# A nanobody interface with a Sordariales MADS-box protein

The target was a MADS-box domain-containing protein from Sordariales: MRPTATAAAKSEAKRQSTKAFKRRKTLTKKAHEFYMDCGFEILLLLQKGSGRSYIYTSSGIPSSWHPIVEGLKQTYPLPIVYTPVTLAKEQSQKVLASS

The starting binder was a nanobody (VHH): EVQLLESGGGLVQPGGSLRLSCAASGRTSLINHMAWFRQAPGKERELVSEINGEGFTYYADSVKGRFTISRDNSKNTLYLQMNSLKPEDTAVYYCNARYHGLDDEPNYWGQGTLVTVSS

Predicted structure:
């Protein structure tokens, strides 16, 4: 069956959404590795258009950066925030599930 | 998985107060966002308030200044303090929780607790 123009548009949108999800996951993990392995403090902010914000913040970011994160308190959807602690918990649970 | 159980609903007069609780059990360590939704008869479910793991909060305009969302991570419990209640607040209130957003974000819902504001 040949996809309609609407079906083709939906398939392309899903492909781009899946690509963005995988790229965001990889970028966040690399930011975390950079903090852990190289000692940089990192604030990673991602948003597509007016959509949800995704944040990674290492443990010791400079206080001068805090107003940026605080400014997101008034936005909706609320941002999803990753930290070294939350990523460590996620890693531990993946290891337990795979064993 | 995560199980959510709401409590604290009941009948209250206009101007009164109630405090709703939502106890989370199961694999709760990855919960990022928790929220209260409500649904009045014949209406769509609507967001009332949301809180994330970093303490950022959101309130619908209709409840700002009257409702306060909070969570107690040691008890894995979400709260909604509802003051100055109005008949328009009558609804079934639902607890919602979402996992850590790095992977897929499964949603979990409680079964709801009824709040009736009536004289």
């Amino acid at each position: 069956m040949r996809p309609t123009a609407t079906a083709a548009a939906k398939s392309e949108a899903k492909r781009q959404s899946t690509k963005a999800f995988k790229r965001r996951k990889t970028l966040t993990k690399k930011a975390h590795e950079f903090y852990m392995d190289c000692g940089f403090e990192i604030l990673l902010l991602l948003q597509k258009g007016s959509g949800r914000s995704y944040i990674y913040t290492s443990s010791g970011i400079p206080s001068s950066w805090h107003p940026i994160v605080e400014g997101l308190k008034q936005t909706y959807p609320l941002p999803i925030v990753y930290t070294p602690v939350t990523l460590a918990k996620e890693q531990s649970q993946k290891v337990l599930a795979s064993s | 998985e995560v199980q959510l159980l709401e409590s604290g609903g009941g009948l209250v007069q206009p101007g009164g107060s109630l405090r709703l609780s939502c106890a989370a059990s199961g694999r709760t360590s990855l919960i990022n966002h928790m929220a209260w939704f409500r649904q009045a008869p014949g209406k769509e479910r609507e967001l009332v308030s949301e809180i994330n793991g970093e303490g950022f909060t959101y309130y619908a305009d209709s409840v700002k200044g009257r409702f306060t969302i909070s969570r107690d991570n040691s008890k894995n419990t979400l709260y909604l303090q509802m003051n100055s209640l109005k008949p328009e607040d009558t609804a079934v209130y639902y607890c919602n929780a979402r996992y850590h957003g790095l992977d897929d974000e499964p949603n979990y819902w409680g079964q709801g607790t009824l709040v009736t504001v009536s004289s």

The starting site had two parts. The binder's CDR2, helped by its H33 and L47, covered a largely hydrophobic stretch from target L72 to V81. CDR3 met target Y82 and a lysine-rich helical surface bearing K25, K29, E90 and K94, with CDR1 alongside at target Q93.

Every statement about binding here rests on a computed assessment of a modelled structure, and nothing was measured. Residues are numbered sequentially along each chain, not by an antibody scheme, and all substitutions were in the binder.

## The CDRs across the site

The first variant combined R27K in CDR1 with F56A in CDR2. R27 had only grazed target Q93, whereas F56 lay against target L72, K73, L78 and P79. Predicted binding was essentially unchanged, and the starting design was kept. K27 remained peripheral and A56 made little contact, but binder H33 gained target I80 and binder E54 formed a salt bridge with target K73. These gains may have offset the missing ring.

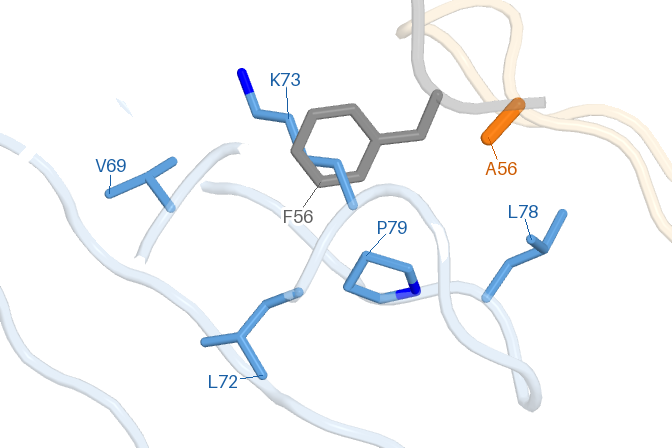
F56A beside target L72, K73, L78 and P79, with the old side chain gray, the new one orange and target residues blue. Each close-up shows one of several predicted models, with close polar atoms joined by dashes; some don't hold up in repeat predictions, and the text doesn't count them.

G101P and D104Q changed CDR3, where G101 brushed target Y82 and D104 had no persistent partner. The pair was predicted to impair binding, and no reliable pose emerged. Proline restricts the backbone far more than glycine and may have distorted the loop, although the lost charge could also have mattered.

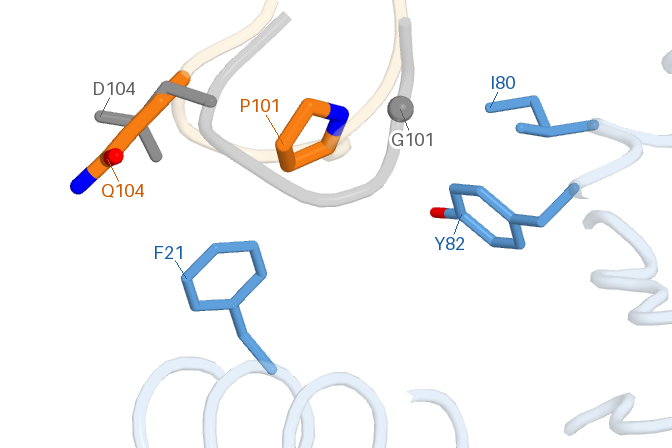
G101P and D104Q near target F21, I80 and Y82, with the variant laid onto the earlier pose.

S29L and N52F replaced small polar residues: S29 hydrogen-bonded to target Q93, and N52 to the backbone of target P79. This variant was predicted to destabilize the complex severely and could not be placed with confidence. Neither new side chain can form such bonds, and a phenyl ring may have been too bulky so near the target backbone.

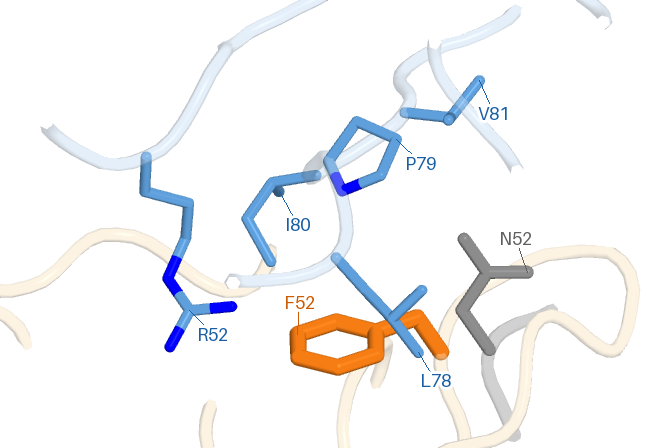
N52F among target R52, L78, P79, I80 and V81.

F56Y added a hydroxyl to the ring resting on target L72, K73, L78 and P79, while D103S removed a carboxylate paired with target K25 and K94. A large loss of binding was predicted, with no dependable pose. Losing charge complementarity and burying a polar group were both plausible costs, but they could not be separated.

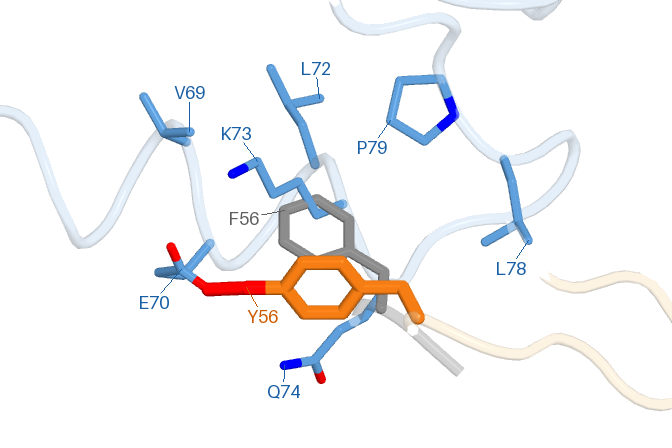
F56Y near target V69, L72, K73, L78 and P79.

## The acidic side chains of CDR2 and CDR3

In CDR2, E50S was paired with E54F. E50 had hydrogen-bonded to target Y76 and touched target L78, and E54 had rested on target V81. The substitutions were predicted to destabilize the complex. The modelled arrangement was too uncertain to show why, though serine was probably too short to reach the partners of E50.

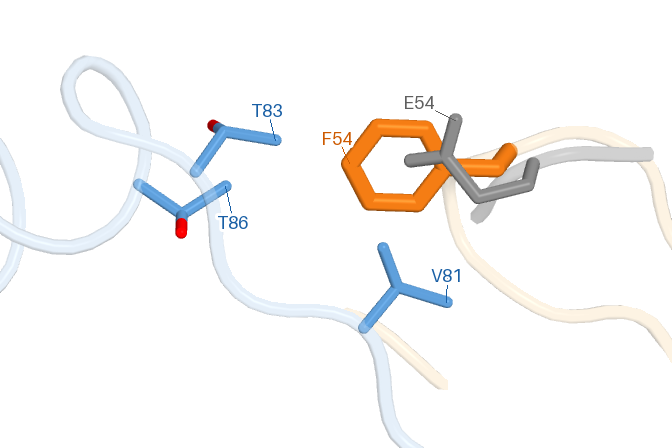
E54F beside target V81, T83 and T86.

E54D and D103E preserved charge but altered reach, shortening the side chain on target V81 and lengthening the one between target K25 and K94. Binding was predicted to suffer, and the binder found no convincing placement. Geometry therefore seemed to matter, beyond charge alone, at one or both positions.

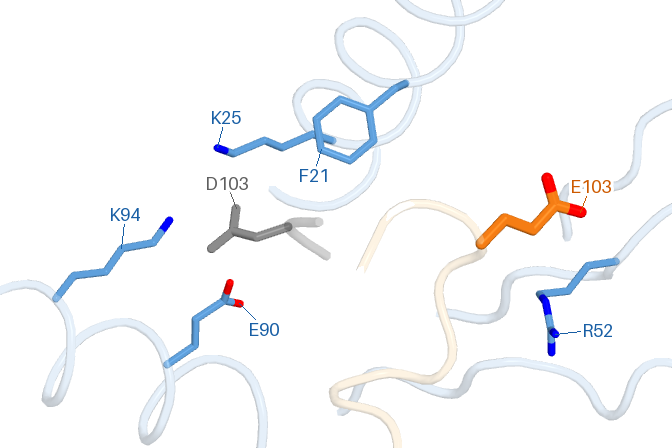
D103E near target K25, E90 and K94, with the variant laid onto the earlier pose.

The next variant joined the same D103E, at target K25 and K94, to R98E, which reversed a positive charge lying close to target R52. The predicted stability of the complex stayed about level, so the start remained the best design so far. E98 had no steady partner, and E103 made only glancing contacts in place of the salt bridges, while binder E54 paired with target K73. Relief of repulsion at position 98 may have balanced a cost at 103.

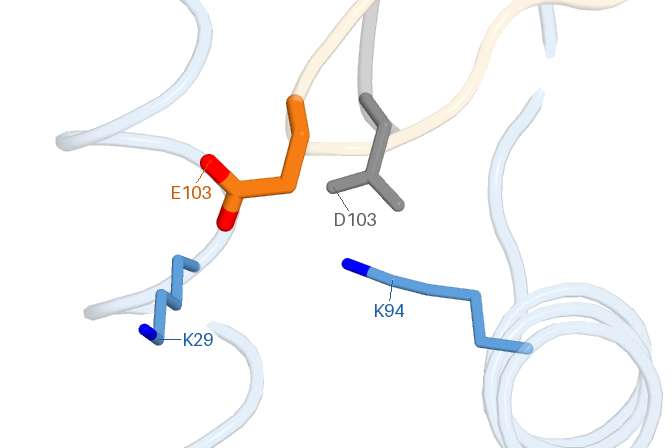
D103E beside target K29 and K94, with the old binder laid onto the new pose.

## The hydrophobic patch around target L78

H33N shortened a residue that touched target L78 and bonded to the backbone of target P79. With it, F56W enlarged the ring on target L72, K73, L78 and P79. Together they were predicted to stabilize the complex, and both were carried forward. W56 kept the old partners and also reached target I55, V69 and V81. N33 bonded to the backbone of target L78, as did binder E50, which also gained a salt bridge with target R52, although binder L102 lost some packing. The indole probably covered the patch more fully, but the rearranged polar contacts may have shared the credit.

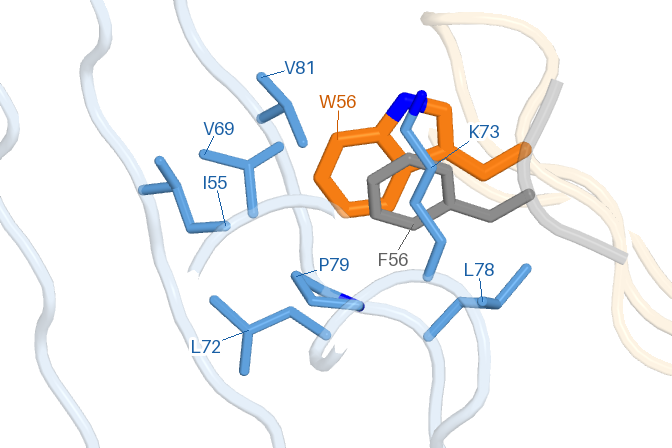
F56W among target I55, V69, L72, K73, L78, P79 and V81.

On this new background, E54A trimmed the residue on target V81, and W56F returned the broadly packed indole to a phenyl ring. The variant was predicted to impair binding and was set aside. A54 still touched target V81, but F56 reached only target L72, K73 and P79, and binder E50 lost its new polar contacts. This supported a role for tryptophan without isolating it.

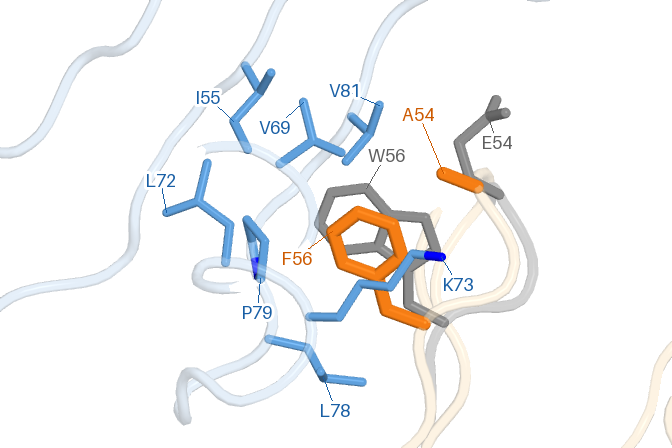
W56F and E54A near target I55, V69, L72, K73, L78, P79 and V81.

## Target R52 and the charged helices

E50I and D103Y each removed an acid. In the best design so far, E50 paired with target R52, lay against target Y76 and L78, and bonded to the latter's backbone; D103 only skimmed target S17 and F21 in this model. The prediction was a less stable complex. The binder shifted, I50 kept only target L78, and binder N33 lost its hydrogen bond to that residue. Y103 engaged target K29, E90 and K94, but apparently could not make up for the disrupted network around position 50.

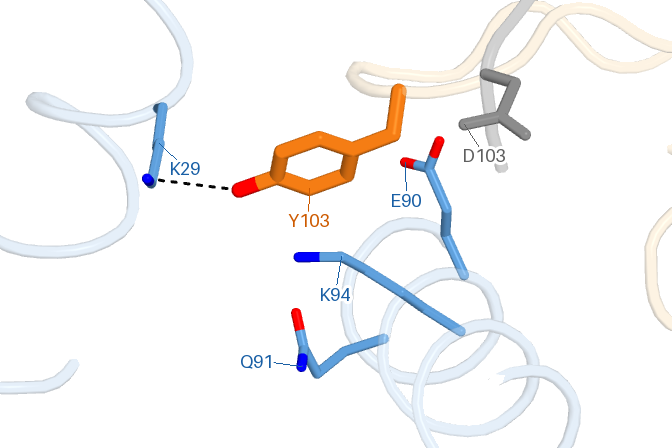
D103Y among target K29, E90, Q91 and K94, with the old binder laid onto the new pose.

S29F replaced the serine bonded to target Q93, and R98E replaced the arginine pressed against target R52. This pair was predicted to improve binding, and the variant became the best design so far. F29 lay against target Q93, and E98 took over the salt bridge to target R52 from binder E50. The backbones of binder H100 and G101 gained hydrogen bonds to target Y82 and K25, respectively. Turning repulsion into attraction was a likely benefit, although F29 may have contributed, and R98E had brought neither this bridge nor a net gain alongside D103E.

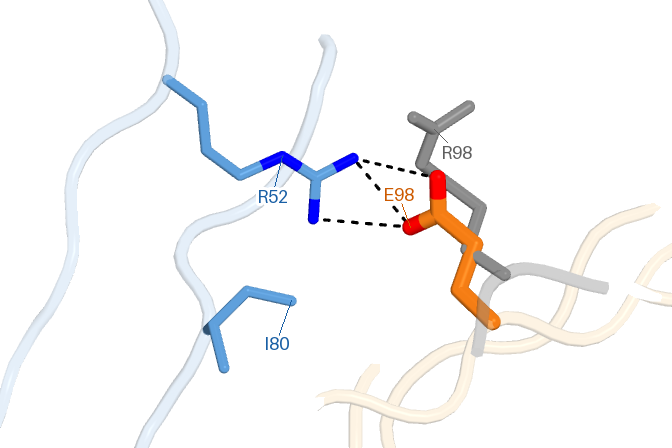
R98E beside target R52 and I80.

D103Y was then combined with E105V. At this stage D103 formed salt bridges with target K29 and K94, while E105 paired with target R24 and K25 and touched target F21. The changes were predicted to destabilize the complex and were not kept. Y103 bonded to target Q91 and leaned on target K94, but V105 had no lasting contact. Neutral side chains seemed a poor exchange for acids on so basic a surface.

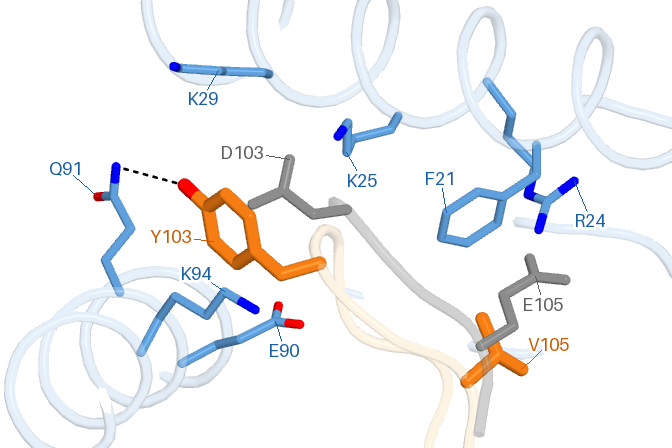
D103Y and E105V facing target F21, R24, K25, K29, Q91 and K94.

## CDR3 and the target's N-terminal segment

P106W and N107D altered neighbouring CDR3 residues that had no steady contact with the target. Binding was predicted to improve, and both substitutions were retained. In a shifted pose, W106 lay along target E12, A13 and K14. D107 formed a salt bridge with target R15 and a main-chain hydrogen bond with the backbone of target A13, and binder E50 regained target R52. The interface had spread along the target's N-terminal strand, plausibly helped by the aromatic surface, the added charge and release from proline's backbone constraint.

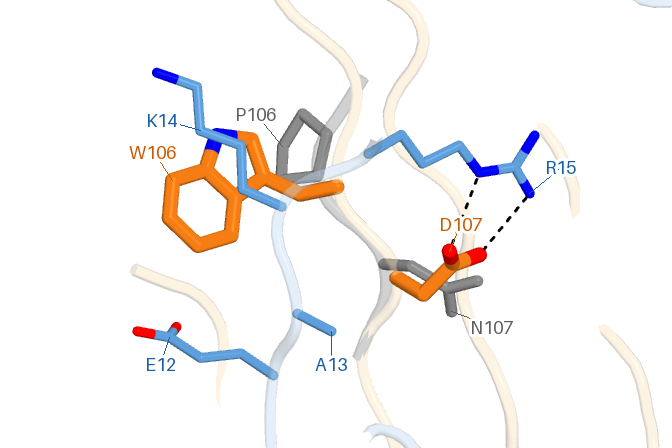
N107D and P106W along target E12, A13, K14 and R15, with the old binder laid onto the new pose.

L102F enlarged a residue lying on target K29 and L87, while D107Y replaced the aspartate engaged with target A13 and R15. The combination was predicted to impair binding and was dropped. F102 touched target L87 and E90, and Y107 lay against target K10 instead. Salt bridges from binder E98 to target R15 and from binder D103 to target K29 also disappeared, suggesting that the rings had unsettled the loop's charge pairing.

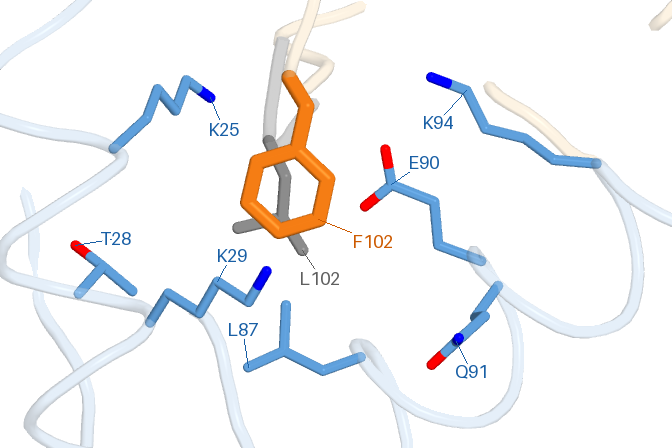
L102F among target K25, T28, K29, L87, E90 and K94.

## The rim of the CDR2 contact

G53L and T57R added bulk where G53 had no regular partner and T57 just reached target K73 and L78. Predicted binding hardly moved, and the best design so far stood. L53 grazed target T86, and R57 stayed as marginal as the threonine. Binder N32 gained target I80, while binder W56 lost target L72 and V81. Both substituted positions probably lay too far out to contribute much.

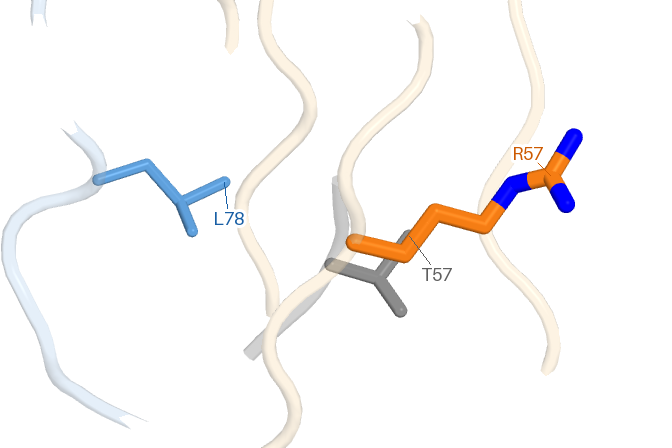
T57R beside target L78.

T57R, at that same light contact, was also paired with E54L, which replaced the glutamate on target V81. The complex was predicted to be about as stable as before, and neither change was adopted. L54 touched target I61 as well as V81, R57 again added little, and binder W56 lost target I55 and V81. Packing appeared to have been redistributed with no net gain.

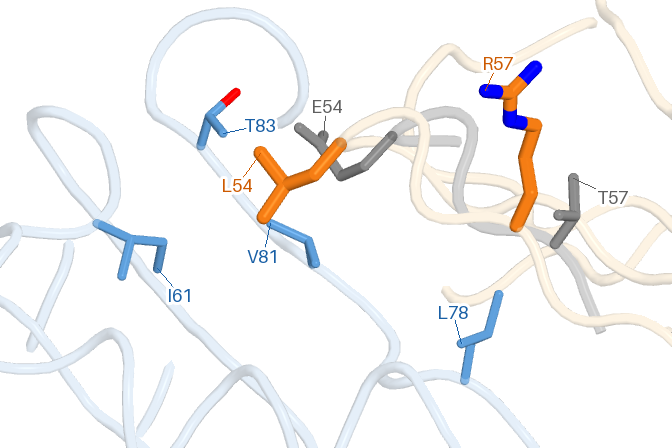
E54L and T57R near target I61, L78, V81 and T83.

## The interface as a whole

The best design overall carried S29F, H33N, F56W, R98E, P106W and N107D. It was predicted to bind far better than the start, with a confidently modelled interface.

Its sequence was: EVQLLESGGGLVQPGGSLRLSCAASGRTFLINNMAWFRQAPGKERELVSEINGEGWTYYADSVKGRFTISRDNSKNTLYLQMNSLKPEDTAVYYCNAEYHGLDDEWDYWGQGTLVTVSS

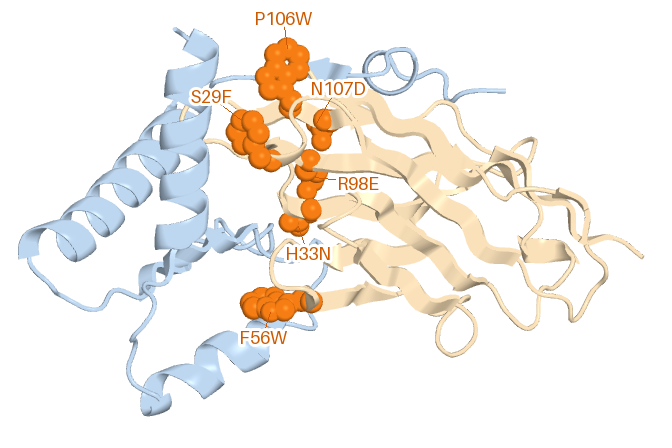
The whole final complex, with the target pale blue, the binder pale orange and the side chains that differ from the start as orange spheres.

The predictions favored a binder that combined hydrophobic packing in CDR2 with an acidic CDR3. On the patch around target L78, they preferred tryptophan at binder position 56, with polar N33, E50 and N52 bonding to the target backbone. In CDR3, they favored E98 facing target R52 and R15, D103 facing target K29 and K94, E105 facing target R15, R24 and K25, and D107 facing target R15. Aromatic residues suited the edges, with binder F29 on target Q93 and binder W106 along target E12 to K14.

The same predictions argued against replacing the acids at binder positions 50, 103, 105 and 107 with neutral residues, and against leaving a positive charge beside target R52. Variants bearing F52, P101 or F102 also fared poorly, whereas leucine at 53 or 54 and arginine at 57 were tolerated without benefit. Because every substitution was made with a partner, these preferences for single positions remain inferences.